# Changing a minibinder against a radical SAM protein, one residue at a time

The target is a bacterial radical SAM core domain-containing protein, possibly just one domain of it. Its site consists of an exposed strand, a neighboring helix and the surrounding loops.

Target sequence: MDFLHLYGKCQLCPRGCGVNRLKEGKSAYSGFCGESQQLRVAYVGPHFGEEPPITGQNGSGTIFFTGCSLRCSYCQNYQISRDGLGKPMDMDALFRGVMEMMEKDKVHNVNLVTPDHFFPHAFQLVSLIRRSGSNLPVVWNLSGYQSLTLLEIAELFTDIYLPDFKYADPALSMRLSKCKDYPTLALEAIVEMVRQKGFLHVSDSGSELAKKGVLVRHLILPGQIENSLNALTTLFLEFGGRLPLSLMSQYTPALPQRHGELNRSVTREEFERVYSHAMDLGFEHLYVQFPDQKPPDRSPHSPFLPDFQRERPFLKQSPDF

Starting binder, 63 residues: MLVKLVPVERMAPGLYWFFVNYKGRTITLQLFVPEDATDEEVEEAVRERVEDMNRIHERIERR

Folding the sequences together gives this model.
Amino acid sequence: MDFLHLYGKCQLCPRGCGVNRLKEGKSAYSGFCGESQQLRVAYVGPHFGEEPPITGQNGSGTIFFTGCSLRCSYCQNYQISRDGLGKPMDMDALFRGVMEMMEKDKVHNVNLVTPDHFFPHAFQLVSLIRRSGSNLPVVWNLSGYQSLTLLEIAELFTDIYLPDFKYADPALSMRLSKCKDYPTLALEAIVEMVRQKGFLHVSDSGSELAKKGVLVRHLILPGQIENSLNALTTLFLEFGGRLPLSLMSQYTPALPQRHGELNRSVTREEFERVYSHAMDLGFEHLYVQFPDQKPPDRSPHSPFLPDFQRERPFLKQSPDF
Amino acid sequence: MLVKLVPVERMAPGLYWFFVNYKGRTITLQLFVPEDATDEEVEEAVRERVEDMNRIHERIERR
């Protein structure tokens, strides 16, 4: 089934830009995500920064699509989401690159990062991978800002959803991501993802690789703790305590921020308030990153802040290290 | 409490995930330790972090 015609009056994300991305010239790039129908990719390779059931020992086989439908002001991947770093790539080249990664790196899954504005190509890629005989789980790493119509189609092409739930506060989502309807739309999207796949299985030993399900991520923003408390409450009221939740406290200022508190890391006290709230609500399965940890080396750079200008954007992610 | 260590050195030196089971809840946490830490030093760092979590949990349960 071919979905490439959907670029012609684009409604692939909730922005609903309506841009004809099939045209030649600059007008095809005038949508919010900044992309035409030309597939652009920033990175294909193993990634070790996901939660243990996704990363395993050999990594998650990631494809970082260029562009973003949300473009958060604080995005740690701003080089690709804001600045548009990446290369034009045809489907045959992408498919060969993915197959080479699977053979060379023995990755545990194929992980499509921010694919939604390229859903038609993402569906095509997954079809090719499955026709090659691969049974690797397909992971969709999503912002939560998704069209329900496209998620219903994505059900056929997805095994694991890794959505963010970034904001419960519409004013905050407007300030940081230019959409005040994010809390409503993201919750509705995650409800649909859970209807399709259920909760990600979390083994008692914690060592089992995931094959299917939803794991929600929440990034704690410094100075915005009420947003985090409300986001956790919203998720708990909708899904209960069995929803697996990753509480990310490794916020790293990537770009100067107009809001002064976003120019610092999360404090220990801020983390403890959010973590205590998650435990008080009754979340049963948590992945937790404590703030203010430094890597053992003396580098000031966070291992969680990639540089997509490099051939290998992430430190020590290649088996050649 | 059940603790399992999974080193993730390929992401960053000294990075570990620790799997903790607390009253039927699975709490999986990330920790950096010195690269030259002995197995005993790694276990002590995990134990200290778990004690921090326990203090938080005790505050919650006193309600």

Nothing here is measured: the structures and binding effects are all computed predictions.

The binder's third strand pairs with the target backbone from Glu284 to Val288, while its helix lies against the target helix bearing Tyr275 and Met279. Each candidate makes one change to the current lead, the best binder so far, beginning with the starting design.

1. W17L puts leucine in the binder's second strand, where Trp17 rests against target Pro52 and Tyr287. Is this candidate predicted to strengthen or weaken binding? It is predicted to weaken it, so Trp17 stays. Leu17 reaches Pro52 but not Tyr287, the binder shifts, and its Arg10 and Met11 lose touch with target Phe48. The broad tryptophan ring probably spans a gap that leucine cannot.

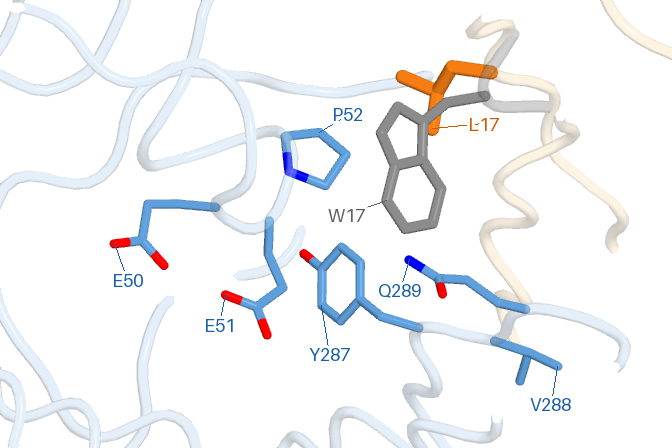
W17L near target Pro52 and Tyr287, with the old side chain gray, the new one orange and target residues blue. These views use one predicted model apiece and draw its polar contacts as dashes; the discussion ignores those that don't recur across predictions.

2. R63E reverses the side-chain charge of the binder's terminal Arg63, which has no lasting contact with the target. Does it render the binder less effective? No, it is predicted to be about equally effective, and the lead stands. Glu63 also finds no steady partner, which may explain why the charge matters little.

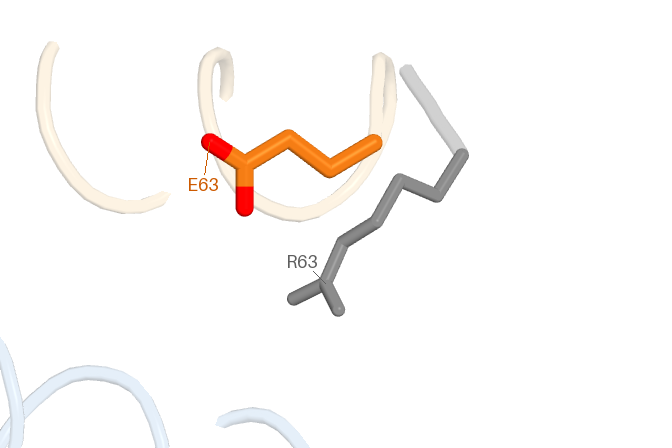
R63E, with the old binder laid onto the new pose and no target residue near enough to draw.

3. F32Y adds a hydroxyl to Phe32 in the binder's third strand, which lies along target residues Gln293 to Pro296 and forms a backbone hydrogen bond to Gln293. Does it cost us anything? No, predicted binding holds, though without a gain the change is not kept. Tyr32 retains the bond and touches Gln293 and Pro295, letting go of Lys294 and Pro296. The exact packing on this loop seems unimportant.

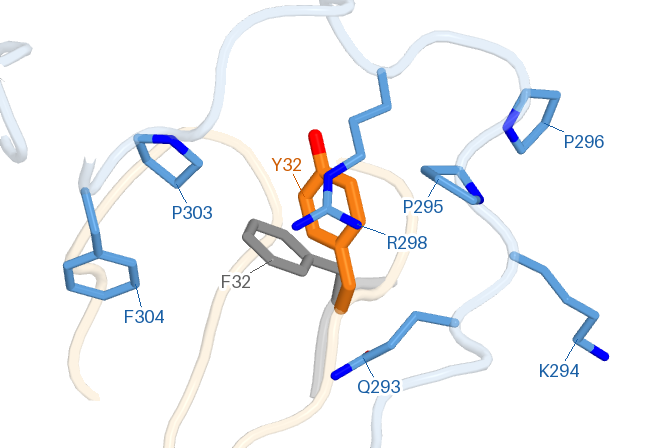
F32Y beside target Gln293, Lys294, Pro295 and Pro296.

4. Y22V shrinks the second-strand Tyr22, which leans on target Met279. Is this candidate a weaker or stronger partner? Apparently neither, by prediction, so the lead is unchanged. Val22 has no steady target contact, while binder Leu29 and Leu31 now meet target Phe290. Such gains elsewhere may offset the loss.

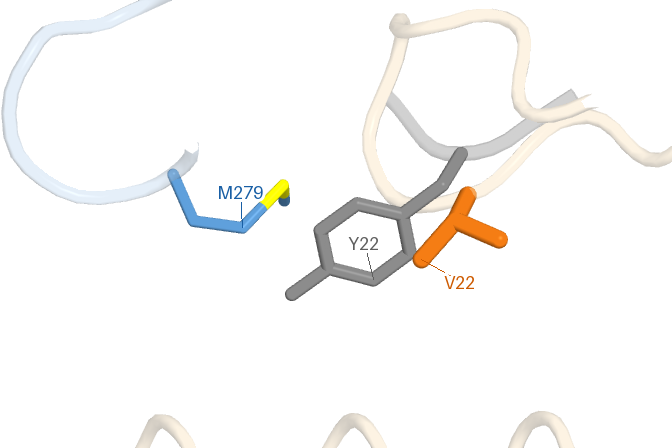
Y22V beside target Met279.

5. R10Q removes the charge of Arg10, which sits in the binder's first strand against target Phe48. Does this tend to improve or spoil binding? It seems to do neither in the predictions, and Arg10 remains. Gln10 touches the same ring, suggesting that this contact needs no positive charge.

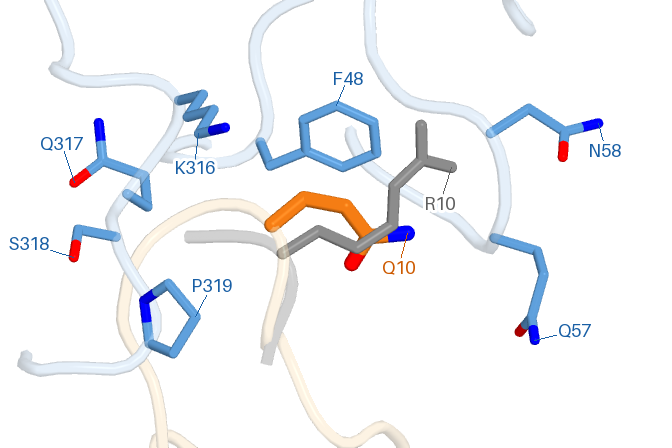
R10Q near target Phe48, Gln57 and Lys316.

6. F19T places a small polar residue in the second strand, where Phe19 lies against target Gly206. Is binding predicted to strengthen or weaken? It is predicted to strengthen, and this candidate becomes the current lead. Thr19 nestles against target Ser205 and hydrogen-bonds to its backbone. Binder Ile27 and Met53 also gain contact with target Tyr275, and binder Leu29 with target Phe290, although the first strand leaves target Pro303 and Phe304. A hydroxyl probably suits the exposed loop backbone better than a phenyl ring does.

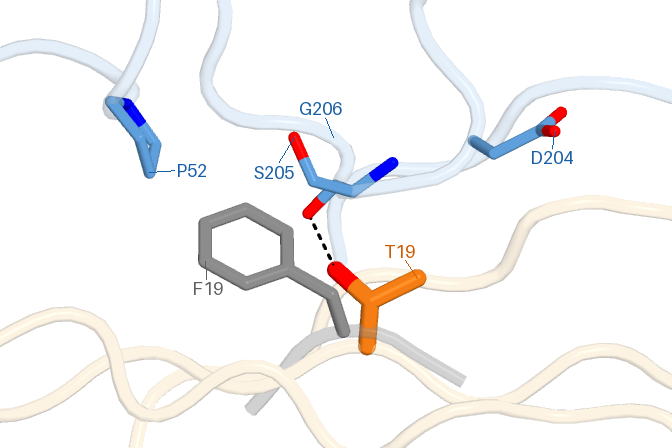
F19T beside target Asp204, Ser205 and Gly206.

7. F32E puts an acid in place of Phe32, which in the current lead touches target Pro303 and Phe304. Does it make the binder less effective? No, computed binding is about the same, and the lead keeps Phe32. Glu32 only grazes target Asp292, so the aromatic packing here appears dispensable.

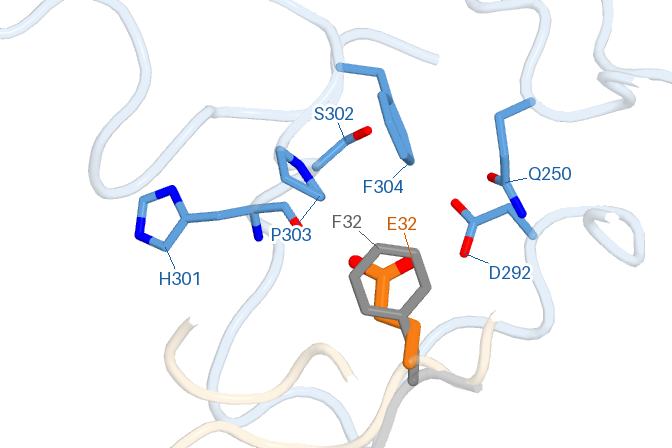
F32E near target Asp292, Pro303 and Phe304.

8. V6L lengthens the first-strand Val6, which just brushes target Ser205. Is there any cost in binding? None is predicted, but there is no gain to carry forward either. Leu6 skims target Asp204 and Ser205, probably too lightly for the extra hydrophobic bulk to count.

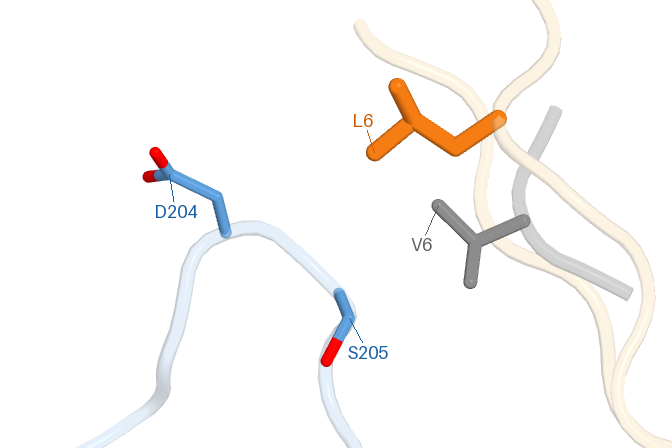
V6L near target Asp204 and Ser205, with the old binder laid onto the new pose.

9. T26S takes a methyl group from Thr26 in the third strand, which touches target Val202 and pairs its backbone with target Glu284 and Leu286. Is the result a weaker or stronger partner? Apparently neither, as modelled, so Thr26 stays. Ser26 loses the Val202 contact but preserves the backbone hydrogen bonds, which are likely this position's main contribution.

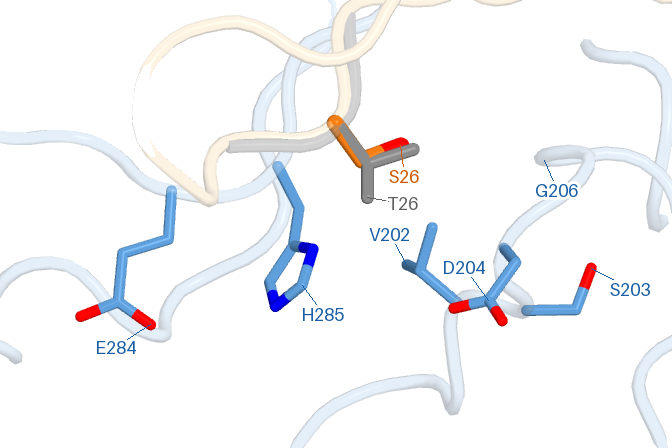
T26S near target Val202, Glu284 and His285.

10. L29V shortens the third-strand Leu29, which rests on target Phe290. Would you expect this to improve or spoil binding? It is predicted to improve it, and L29V joins F19T in the current lead. Val29 still meets Phe290. Elsewhere, binder Glu9 gains a hydrogen bond to target Ser207, binder Trp17 reaches target Glu51, and binder Glu35 forms a salt bridge with target Lys316, while binder Met53 leaves target Tyr275. Valine branches close to the backbone and favors strands, so it may steady the pairing strand; the local contact alone does not explain the gain.

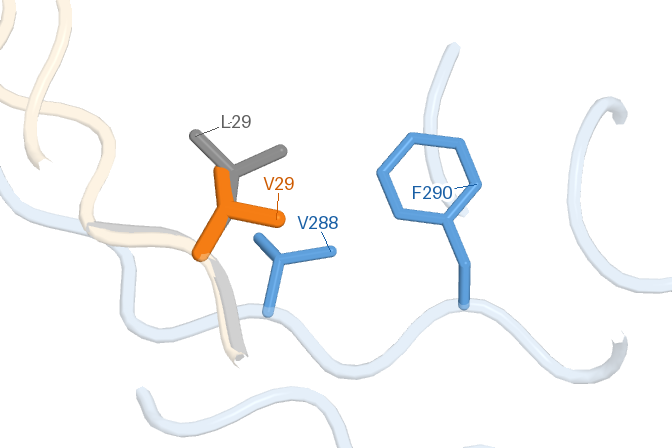
L29V beside target Val288 and Phe290.

11. F32M substitutes a flexible side chain for Phe32, now lying against target Gln293 and Phe304. Is it predicted to strengthen or weaken binding? Neither; predicted binding stays about the same, and so the lead stands. Met32 keeps those contacts and the backbone bond to Gln293, and adds target Pro296 and Pro303. As with tyrosine and glutamate, altered packing here seems to make little difference.

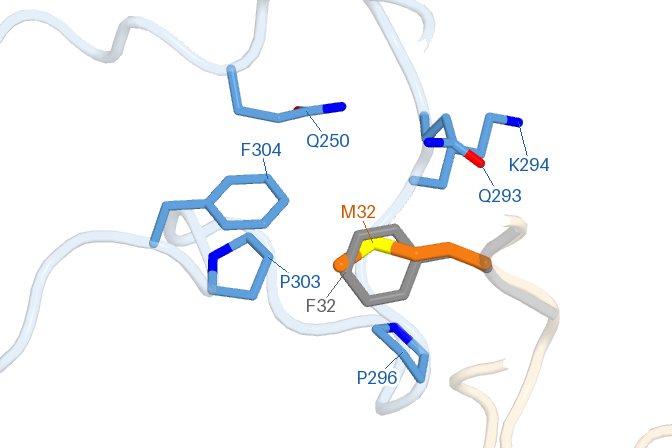
F32M among target Gln293, Pro296, Pro303 and Phe304.

12. E9D shortens the first-strand Glu9, which hydrogen-bonds to target Ser207. Does it leave the binder less effective? No, it is expected to work about as well, and the lead retains Glu9. Asp9 makes no lasting target contact, and binder Trp17 slips away from target Glu51. Neither lost interaction appears to be essential.

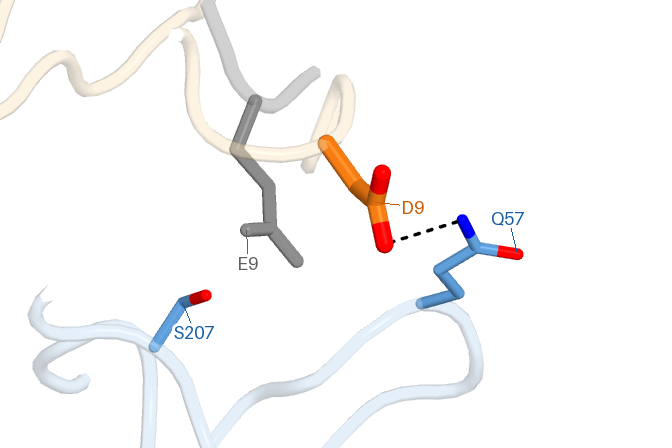
E9D near target Gln57 and Ser207.

13. T28P introduces proline into the third strand, where Thr28 touches target Tyr287 and pairs its backbone with target Leu286 and Val288. Does it cost us anything? Yes, predicted binding falls, and the change is dropped. Pro28 keeps the Tyr287 contact and the Val288 bond but loses the bond to Leu286. The binder shifts, and its Thr19 and Glu9 part from target Ser205 and Ser207. Proline has no backbone amide hydrogen to donate, which probably disrupts the strand pairing.

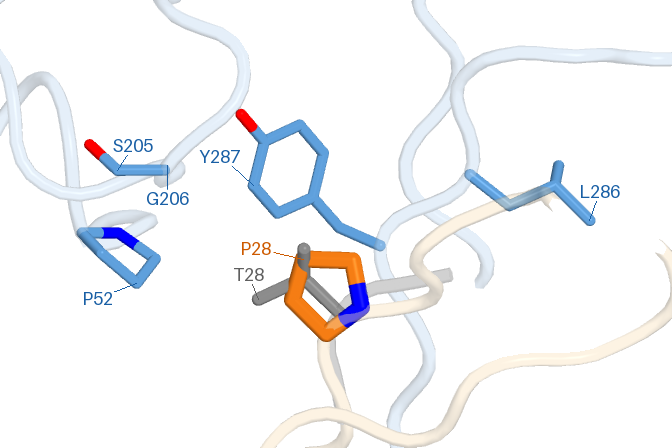
T28P near target Ser205, Leu286 and Tyr287.

14. I56H brings a polar ring into the binder's helix, where Ile56 contacts target Glu272, Tyr275 and Phe290. Is this a weaker or stronger partner? Neither, the predictions suggest, so Ile56 remains. His56 stays against Glu272 and Tyr275, loses Phe290 and hydrogen-bonds to target Ser276. The new bond may make up for the lost packing.

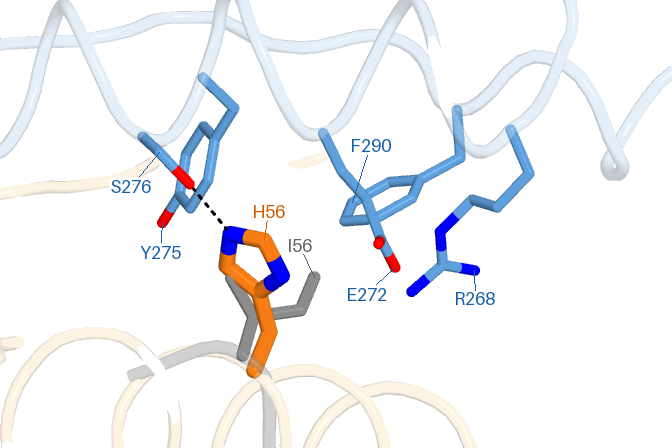
I56H among target Glu272, Tyr275, Ser276 and Phe290.

15. E9S replaces binder Glu9, the hydrogen-bond partner of target Ser207, with a small neutral residue. Does that tend to improve or spoil binding? It seems to do neither to computed binding, and the lead is unchanged. Ser9 has no steady partner, and the salt bridge from binder Glu35 to target Lys316 disappears. Together with E9D, this suggests that neither length nor charge is critical at position 9.

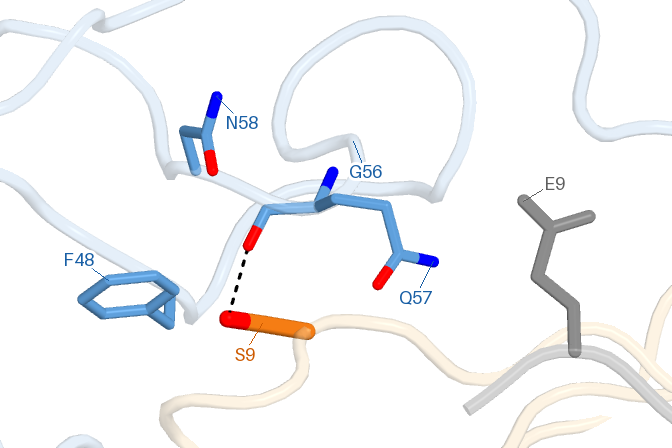
E9S near target Phe48, Gly56, Gln57 and Asn58, with the old binder laid onto the new pose.

16. P7S puts serine in the first strand in place of Pro7, which makes no consistent contact with the target. Is this candidate predicted to strengthen or weaken binding? It is predicted to strengthen it, and it becomes the current lead. Ser7 sits against target Ser205 and hydrogen-bonds to its backbone. Binder Glu9 settles against target Ser207, and target Met279 gains packing from binder His57 while losing that from binder Arg25. The added hold on the loop is a likely cause, though removing proline may also relax the strand.

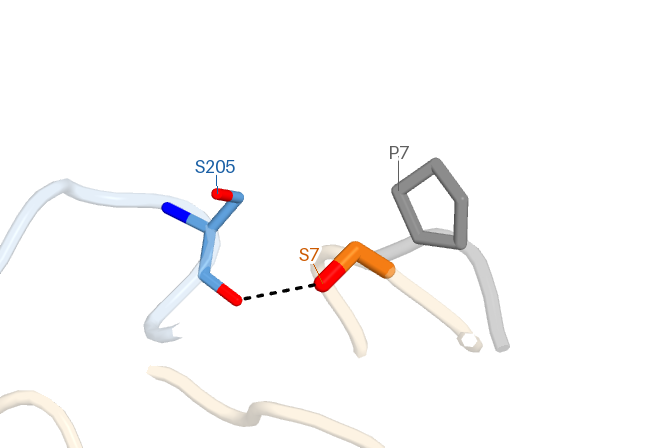
P7S beside target Ser205.

17. R59A trims Arg59 in the binder's helix, which forms a salt bridge with target Glu272 but also lies near the positive target Arg268. Does it render the binder less effective? No, it is predicted to be about equally effective, and Arg59 stays. Ala59 has no steady target contact. Removing an attraction and a repulsion together may leave little net effect.

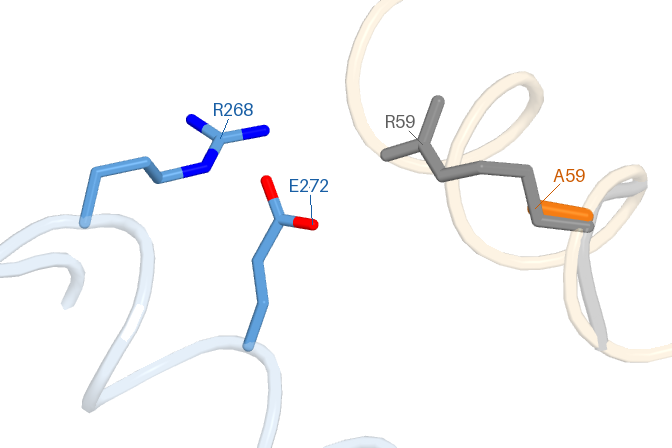
R59A near target Arg268 and Glu272.

The best design overall carries P7S, F19T and L29V. It is predicted to bind far better than the start, and its interface is modelled with confidence.

Final binder: MLVKLVSVERMAPGLYWFTVNYKGRTITVQLFVPEDATDEEVEEAVRERVEDMNRIHERIERR

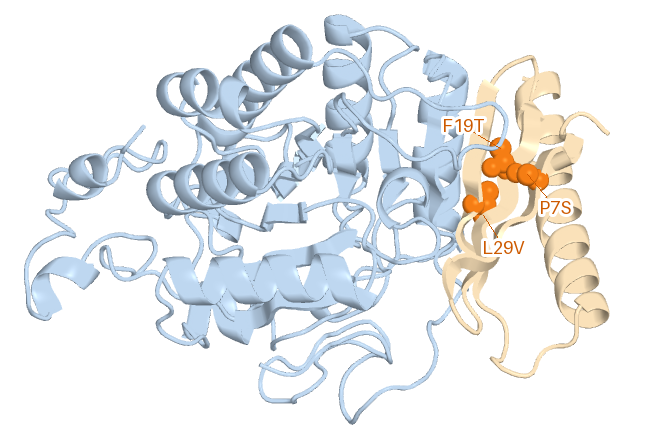
The whole final complex, with the target pale blue, the binder pale orange and the side chains changed by P7S, F19T and L29V as orange spheres.

What, then, does this target want? The predictions favor a binder strand, here positions 26 to 30, whose backbone pairs with target Glu284, Leu286 and Val288, with valine preferred over leucine at 29 against target Phe290. They also favor small hydroxyl-bearing side chains at binder positions 7 and 19, bonding to the backbone of target Ser205, and a large aromatic at 17 spanning target Pro52 and Tyr287. In the final model, binder Ile27, Met53, Ile56, His57 and Ile60 cover the hydrophobic patch of target Tyr275, Met279 and Phe290, though of these only position 56 is varied, and it accepts histidine.

The predictions argue against proline at binder position 28 and against shrinking Trp17 to leucine. They are largely indifferent to the changes tried at 6, 9, 10, 22, 26, 32, 59 and 63, so a side chain that touches the target does not necessarily carry the interface.